Scientist: A cysteine in a glycine-rich loop marks this site on the iron-sulfur cluster assembly protein from Desmospora. The binder is an antibody Fv, numbered sequentially along each chain.

Target: MEVIIEPNTHQRLMECRPTTDAALRLAALHEGCGCGATLLYEMNWDLPQPDDLRQEVGSITVVVDRESALYFDSTLQVEHLPDANGFSLKSANQIYLSNTAL

Starting antibody: VH: EVKLVESGGGLVKPGGSLKLSCAASGFTISKYAMSWVRQTADKRLEWVASIYRSGNIYYSGSVKGRFTISRDIARNILYLQMSSLRSEDTAMYYCARGSYSGRTLQHWGQGTLVTVSS VL: DVVVTQTPLSLPVSLGDQASISCRSSEVVPDIKGLYFLEWYLQKPGQSPKLLIYKASLRAPGVPDRFSGSGSGTDFTLKISRVEAEDLGVYYCFDNREGNYKFGGGTKLEIK

Colleague: That cysteine is target C33, whose backbone hydrogen-bonds to light-chain E98. The light chain also covers the target helix bearing E67, L70 and Y71, while the heavy chain meets strands carrying L29, E42 and D46. All structures and outcomes here are computed, not measured.

Scientist: Does light-chain L35M/Y54K/L58F weaken or strengthen association?

Colleague: It is predicted to weaken it, so the starting design remains our reference. Originally, both leucines rest on target L70, and the tyrosine on E67. The variant has no reliable pose to show which mutation matters.

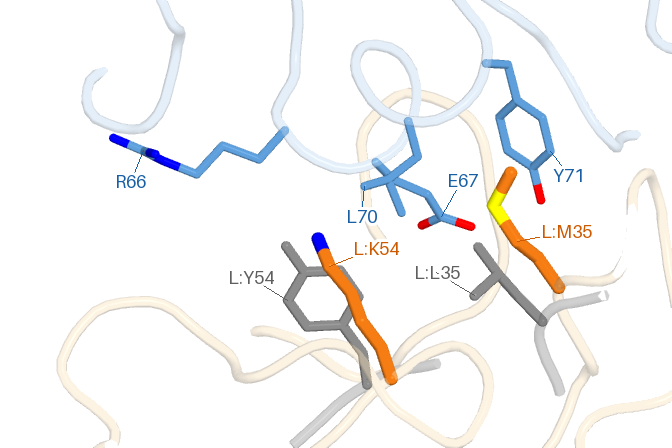
Light-chain Y54K/L35M by target R66, E67, L70 and Y71, with old side chains gray, new ones orange and target residues blue. The close-ups each come from a single predicted structure, whose polar contacts are dashed; the text follows the consensus of the predictions, so the two can differ.

Scientist: Tell me plainly whether light-chain L58Y helps or harms.

Colleague: It helps predicted binding greatly and becomes the reference. This CDR-L2 position still touches target L70, perhaps covering it better with a ring. Light-chain L35 gains contact with target Y71, though heavy-chain Y58 loses a hydrogen bond.

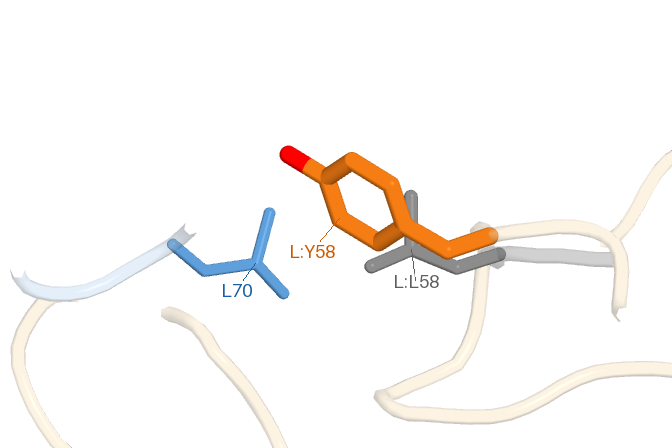
Light-chain L58Y beside target L70.

Scientist: Which direction does binding move with heavy-chain R97H?

Colleague: Downward, in the prediction. This CDR-H3 position loses its hydrogen bond to target Q49, although heavy-chain Y32 now leans on Q49. Heavy-chain S101 also loses its backbone bond to target H30, which may contribute.

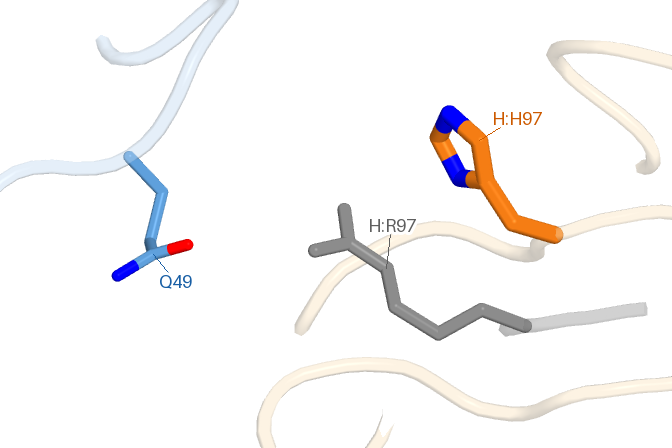
Heavy-chain R97H near target Q49.

Scientist: Does heavy-chain Y32F/R97H with light-chain Y101P weaken or strengthen association?

Colleague: It strengthens modelled association, and all three carry forward. The CDR-H1 phenylalanine settles against target Q49, which tyrosine only grazes. The histidine skims target D51, and light-chain position 101 makes no lasting contact either way. Heavy-chain Y100 and S101 gain hydrogen bonds to target D46 and S68, respectively. No single mutation can take the credit.

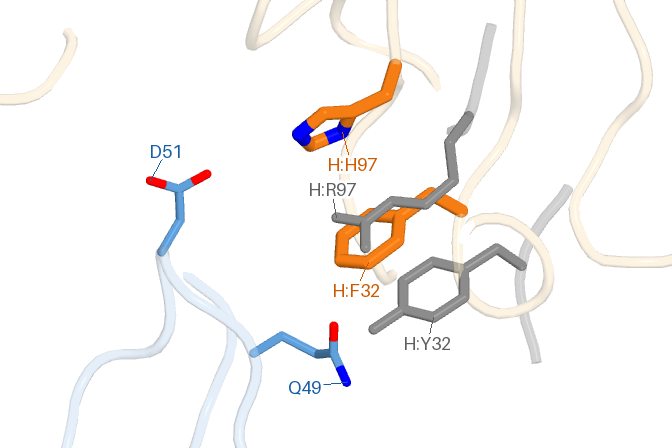
Heavy-chain Y32F/R97H by target Q49 and D51.

Scientist: Does heavy-chain A33G help or harm?

Colleague: Neither, really, by prediction, so the reference stands. Neither residue at this CDR-H1 position steadily touches the target.

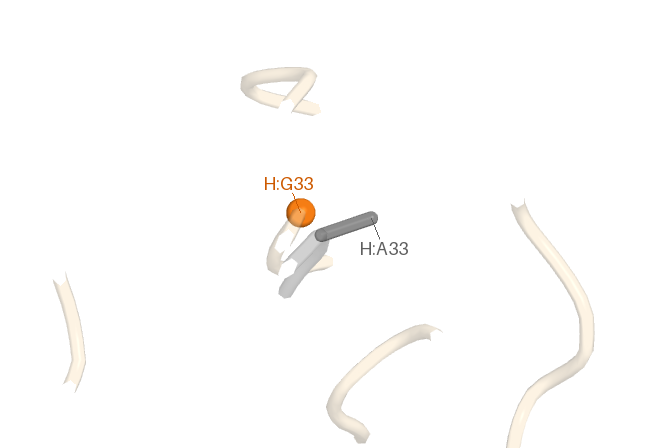
Heavy-chain A33G, with no target residue close enough to draw.

Scientist: Which way does binding move with light-chain Y54K alone?

Colleague: Downward, as computed. The framework tyrosine lies against target E67 and L70, which lysine merely brushes. A broad ring apparently serves better here than a positive charge, despite the nearby glutamate.

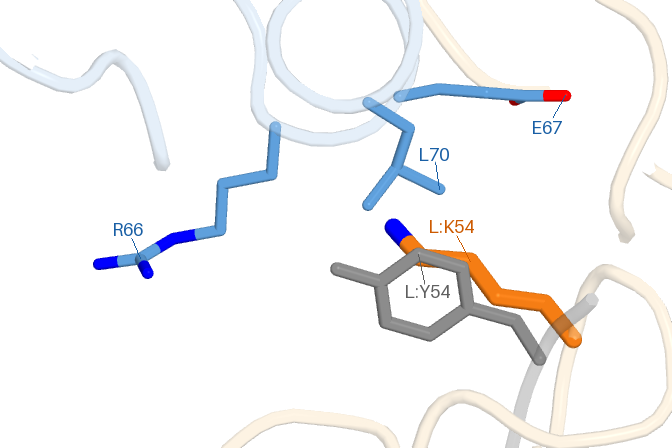
Light-chain Y54K by target R66, E67 and L70.

Scientist: Does heavy-chain T28A/R53K with light-chain L35R weaken or strengthen association?

Colleague: It sharply weakens predicted association, leaving no dependable pose. In the reference, the threonine grazes target Q49, the arginine meets L29 and E31, and the leucine covers L70 and Y71. A charge on that hydrophobic patch may be costly, but its effect isn't isolated.

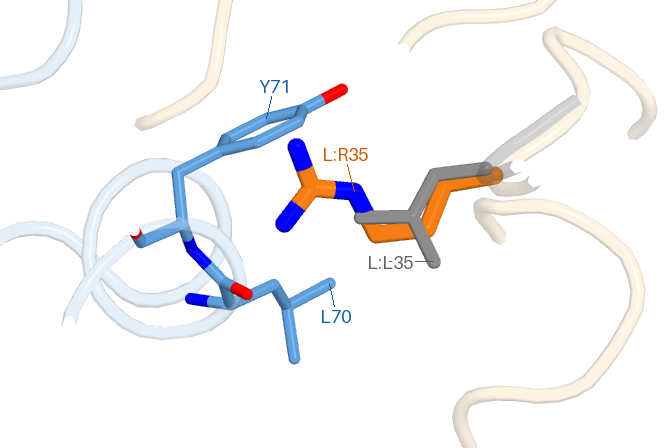
Light-chain L35R, overlaid on the reference pose, by target L70 and Y71.

Scientist: Tell me whether heavy-chain T104S with light-chain I32L/K33A helps or harms.

Colleague: It harms modelled binding badly, and the pose shifts. Serine drops threonine's hydrogen bond to target E67. In CDR-L1, leucine keeps target H30 and Y71 but loses A37 and L39, while alanine gives up lysine's packing against L39 and Y71. Any of these losses could matter.

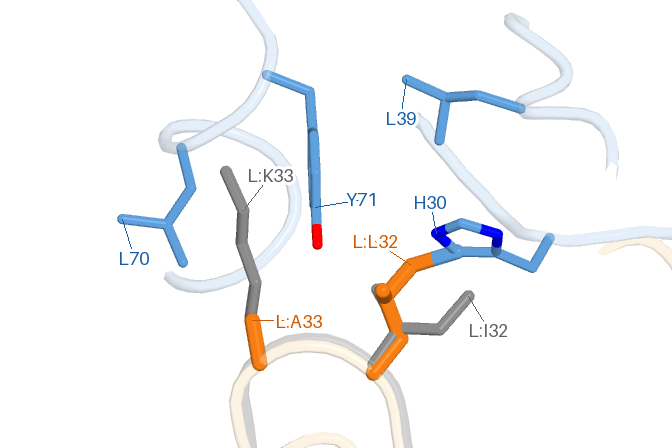
Light-chain I32L/K33A by target H30, L39, L70 and Y71, with the old binder overlaid on the new pose.

Scientist: Where does binding go with heavy-chain S54V?

Colleague: Steeply downward in the prediction, with no trustworthy pose. This CDR-H2 serine bonds to target E31 through its backbone, so branched valine may disturb the loop's shape.

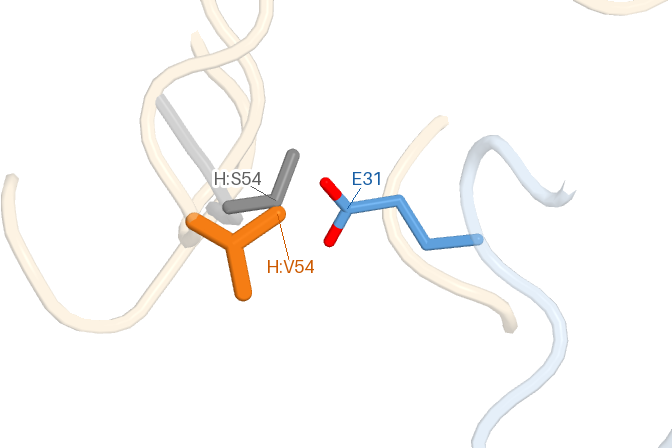
Heavy-chain S54V, overlaid on the reference pose, near target E31.

Scientist: Does heavy-chain K31G weaken or strengthen association?

Colleague: It is expected to weaken it greatly, and the pose is uncertain. Glycine cannot make lysine's salt bridge to target D46 and may also loosen CDR-H1.

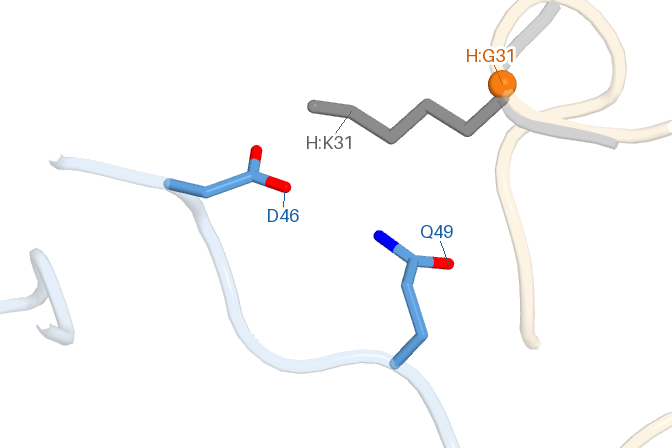
Heavy-chain K31G, overlaid on the reference pose, near target D46 and Q49.

Scientist: Plainly, does heavy-chain S101R help or harm?

Colleague: It harms predicted binding. This CDR-H3 serine pairs backbones with target H30 and E31 and hydrogen-bonds to D65 and S68. Arginine trades those bonds for salt bridges to target E42 and D46, while approaching positively charged R25. The small residue's network seems worth more.

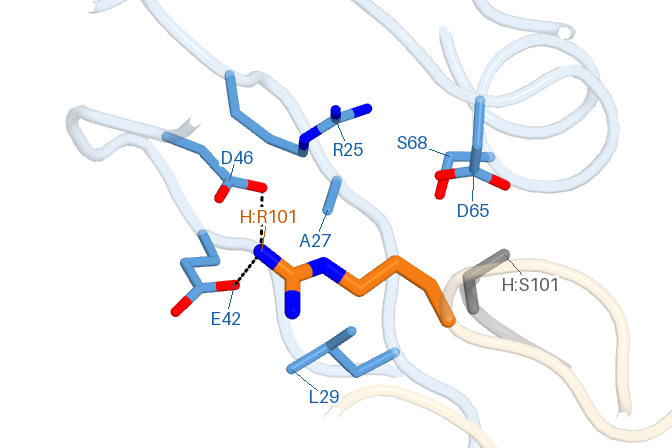
Heavy-chain S101R among target R25, E42, D46, D65 and S68.

Scientist: Which direction does binding move with heavy-chain F32R/Y52F/G102N?

Colleague: Far downward, as modelled. In the reference, the phenylalanine rests on target Q49, the tyrosine on E31 and G32, and the glycine skims H30 and E67. Without a credible new pose, the cause stays open.

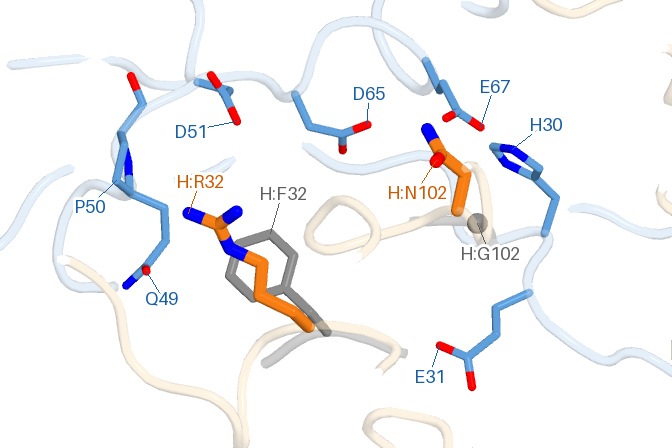
Heavy-chain G102N/F32R, overlaid on the reference pose, near target H30, Q49 and E67.

Scientist: Does heavy-chain R53Q weaken or strengthen association?

Colleague: It does neither in the prediction, and isn't kept. The CDR-H2 arginine touches target L29 and bonds through its backbone to E31. Glutamine only grazes E31, so arginine appears dispensable.

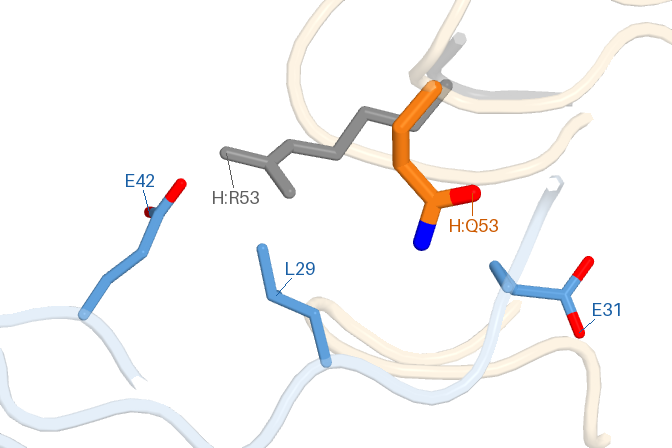
Heavy-chain R53Q by target L29, E31 and E42.

Scientist: Does heavy-chain R53D help or harm?

Colleague: It severely harms computed binding, and no reliable pose emerges. Since glutamine is tolerated, losing arginine's contacts hardly explains it. Repulsion from target E31 and E42 is more plausible.

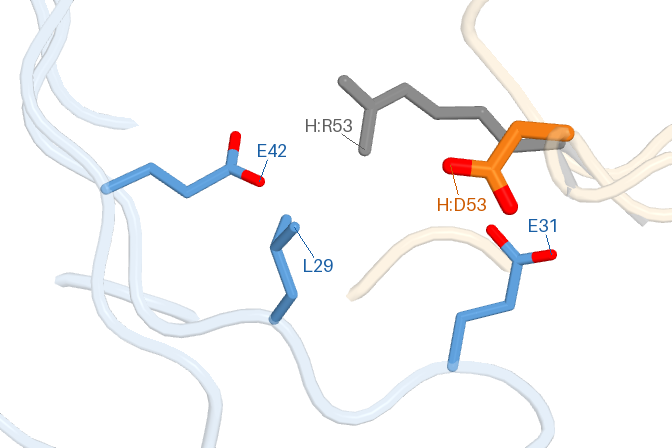
Heavy-chain R53D, overlaid on the reference pose, by target L29, E31 and E42.

Scientist: Which way does binding move with heavy-chain Y100D?

Colleague: Sharply downward, by prediction, with the pose unresolved. This CDR-H3 tyrosine spans target R25, A27, L29 and D65 and hydrogen-bonds to D46. Aspartate probably fills too little space and adds an unwelcome charge.

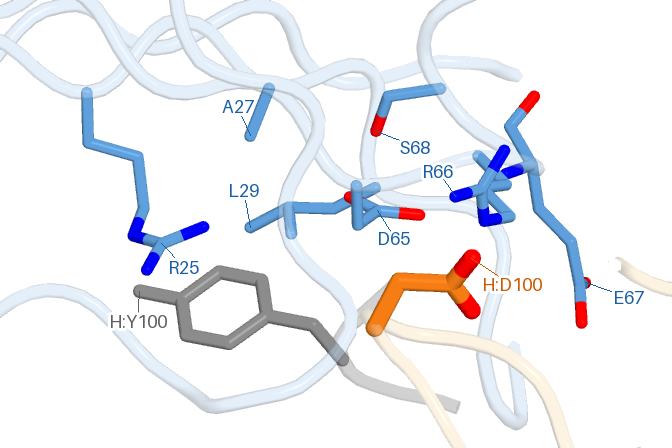
Heavy-chain Y100D, overlaid on the reference pose, among target R25, A27, L29 and D65.

Scientist: Does heavy-chain R53V/H97R/Y100N weaken or strengthen association?

Colleague: It greatly weakens modelled association, and the binder shifts. Valine loses target L29 and E31, the restored arginine finds no stable partner, and asparagine retains only D65. That again suggests the ring matters, though the mutations aren't separated.

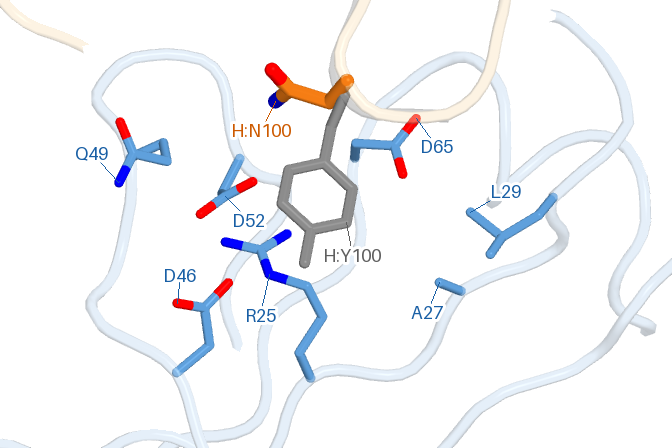
Heavy-chain Y100N among target R25, L29, D46 and D65.

Scientist: Tell me whether heavy-chain I29F helps or harms.

Colleague: It helps predicted binding and becomes the reference. Neither residue steadily touches the target, but neighbouring heavy-chain T28 gains a hydrogen bond to target Q49. Phenylalanine may reposition CDR-H1 from within.

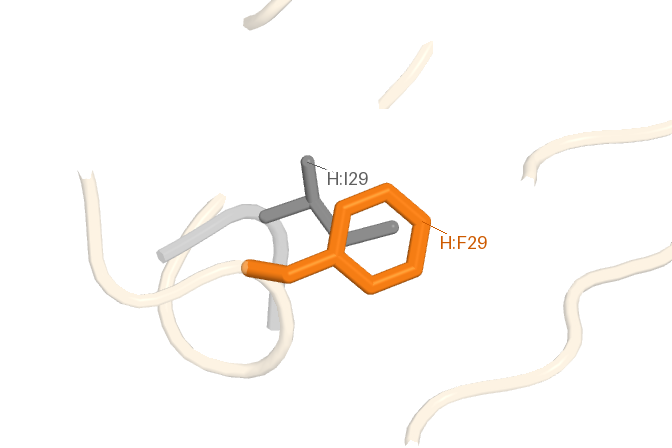
Heavy-chain I29F, with no target residue close enough to draw.

Scientist: Which direction does binding move with heavy-chain G26D/R53I/S101R?

Colleague: Far downward in the prediction, with a shifted pose. Aspartate loses glycine's faint touch on target P50, isoleucine loses the backbone bond to E31, and arginine replaces serine's hydrogen bonds with glancing contacts. Heavy-chain S101R, unfavorable alone, probably contributes.

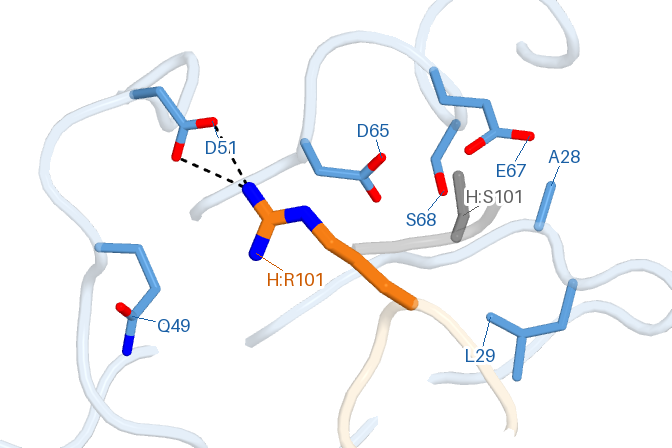
Heavy-chain S101R near target L29, Q49, D65 and S68.

Scientist: Which design is best overall?

Colleague: The one carrying heavy-chain I29F/Y32F/R97H and light-chain L58Y/Y101P. It is predicted to bind far better than the start, with a confidently modelled interface.

Its sequence: VH: EVKLVESGGGLVKPGGSLKLSCAASGFTFSKFAMSWVRQTADKRLEWVASIYRSGNIYYSGSVKGRFTISRDIARNILYLQMSSLRSEDTAMYYCAHGSYSGRTLQHWGQGTLVTVSS VL: DVVVTQTPLSLPVSLGDQASISCRSSEVVPDIKGLYFLEWYLQKPGQSPKLLIYKASYRAPGVPDRFSGSGSGTDFTLKISRVEAEDLGVYYCFDNREGNPKFGGGTKLEIK

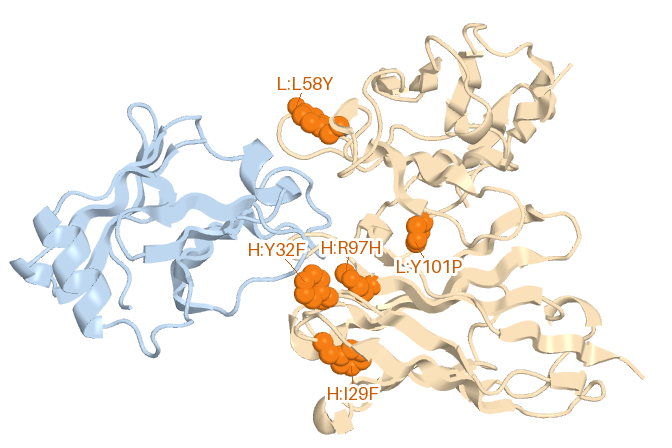
The final complex, target pale blue and binder pale orange, with side chains that differ from the start as orange spheres.

Scientist: So what does this target want from a binder?

Colleague: Along the target helix at E67, L70 and Y71, the predictions favor broad packing, with tyrosines at light-chain 54 and 58. Light-chain I32, K33 and L35 add coverage, though evidence for them comes only from combined mutations.

Across the target's strands and loop, they favor a tyrosine at heavy-chain 100, a small hydrogen-bonding residue at 101, serine at 54, and a positive charge at 31 facing target D46. Phenylalanine at heavy-chain 29 seems to help indirectly.

They disfavor aspartate at heavy-chain 53 or 100, near the target's acids. Yet adding positive charge is no shortcut: lysine at light-chain 54 and arginine at heavy-chain 101 both lower predicted binding, apparently by sacrificing close packing or hydrogen bonds.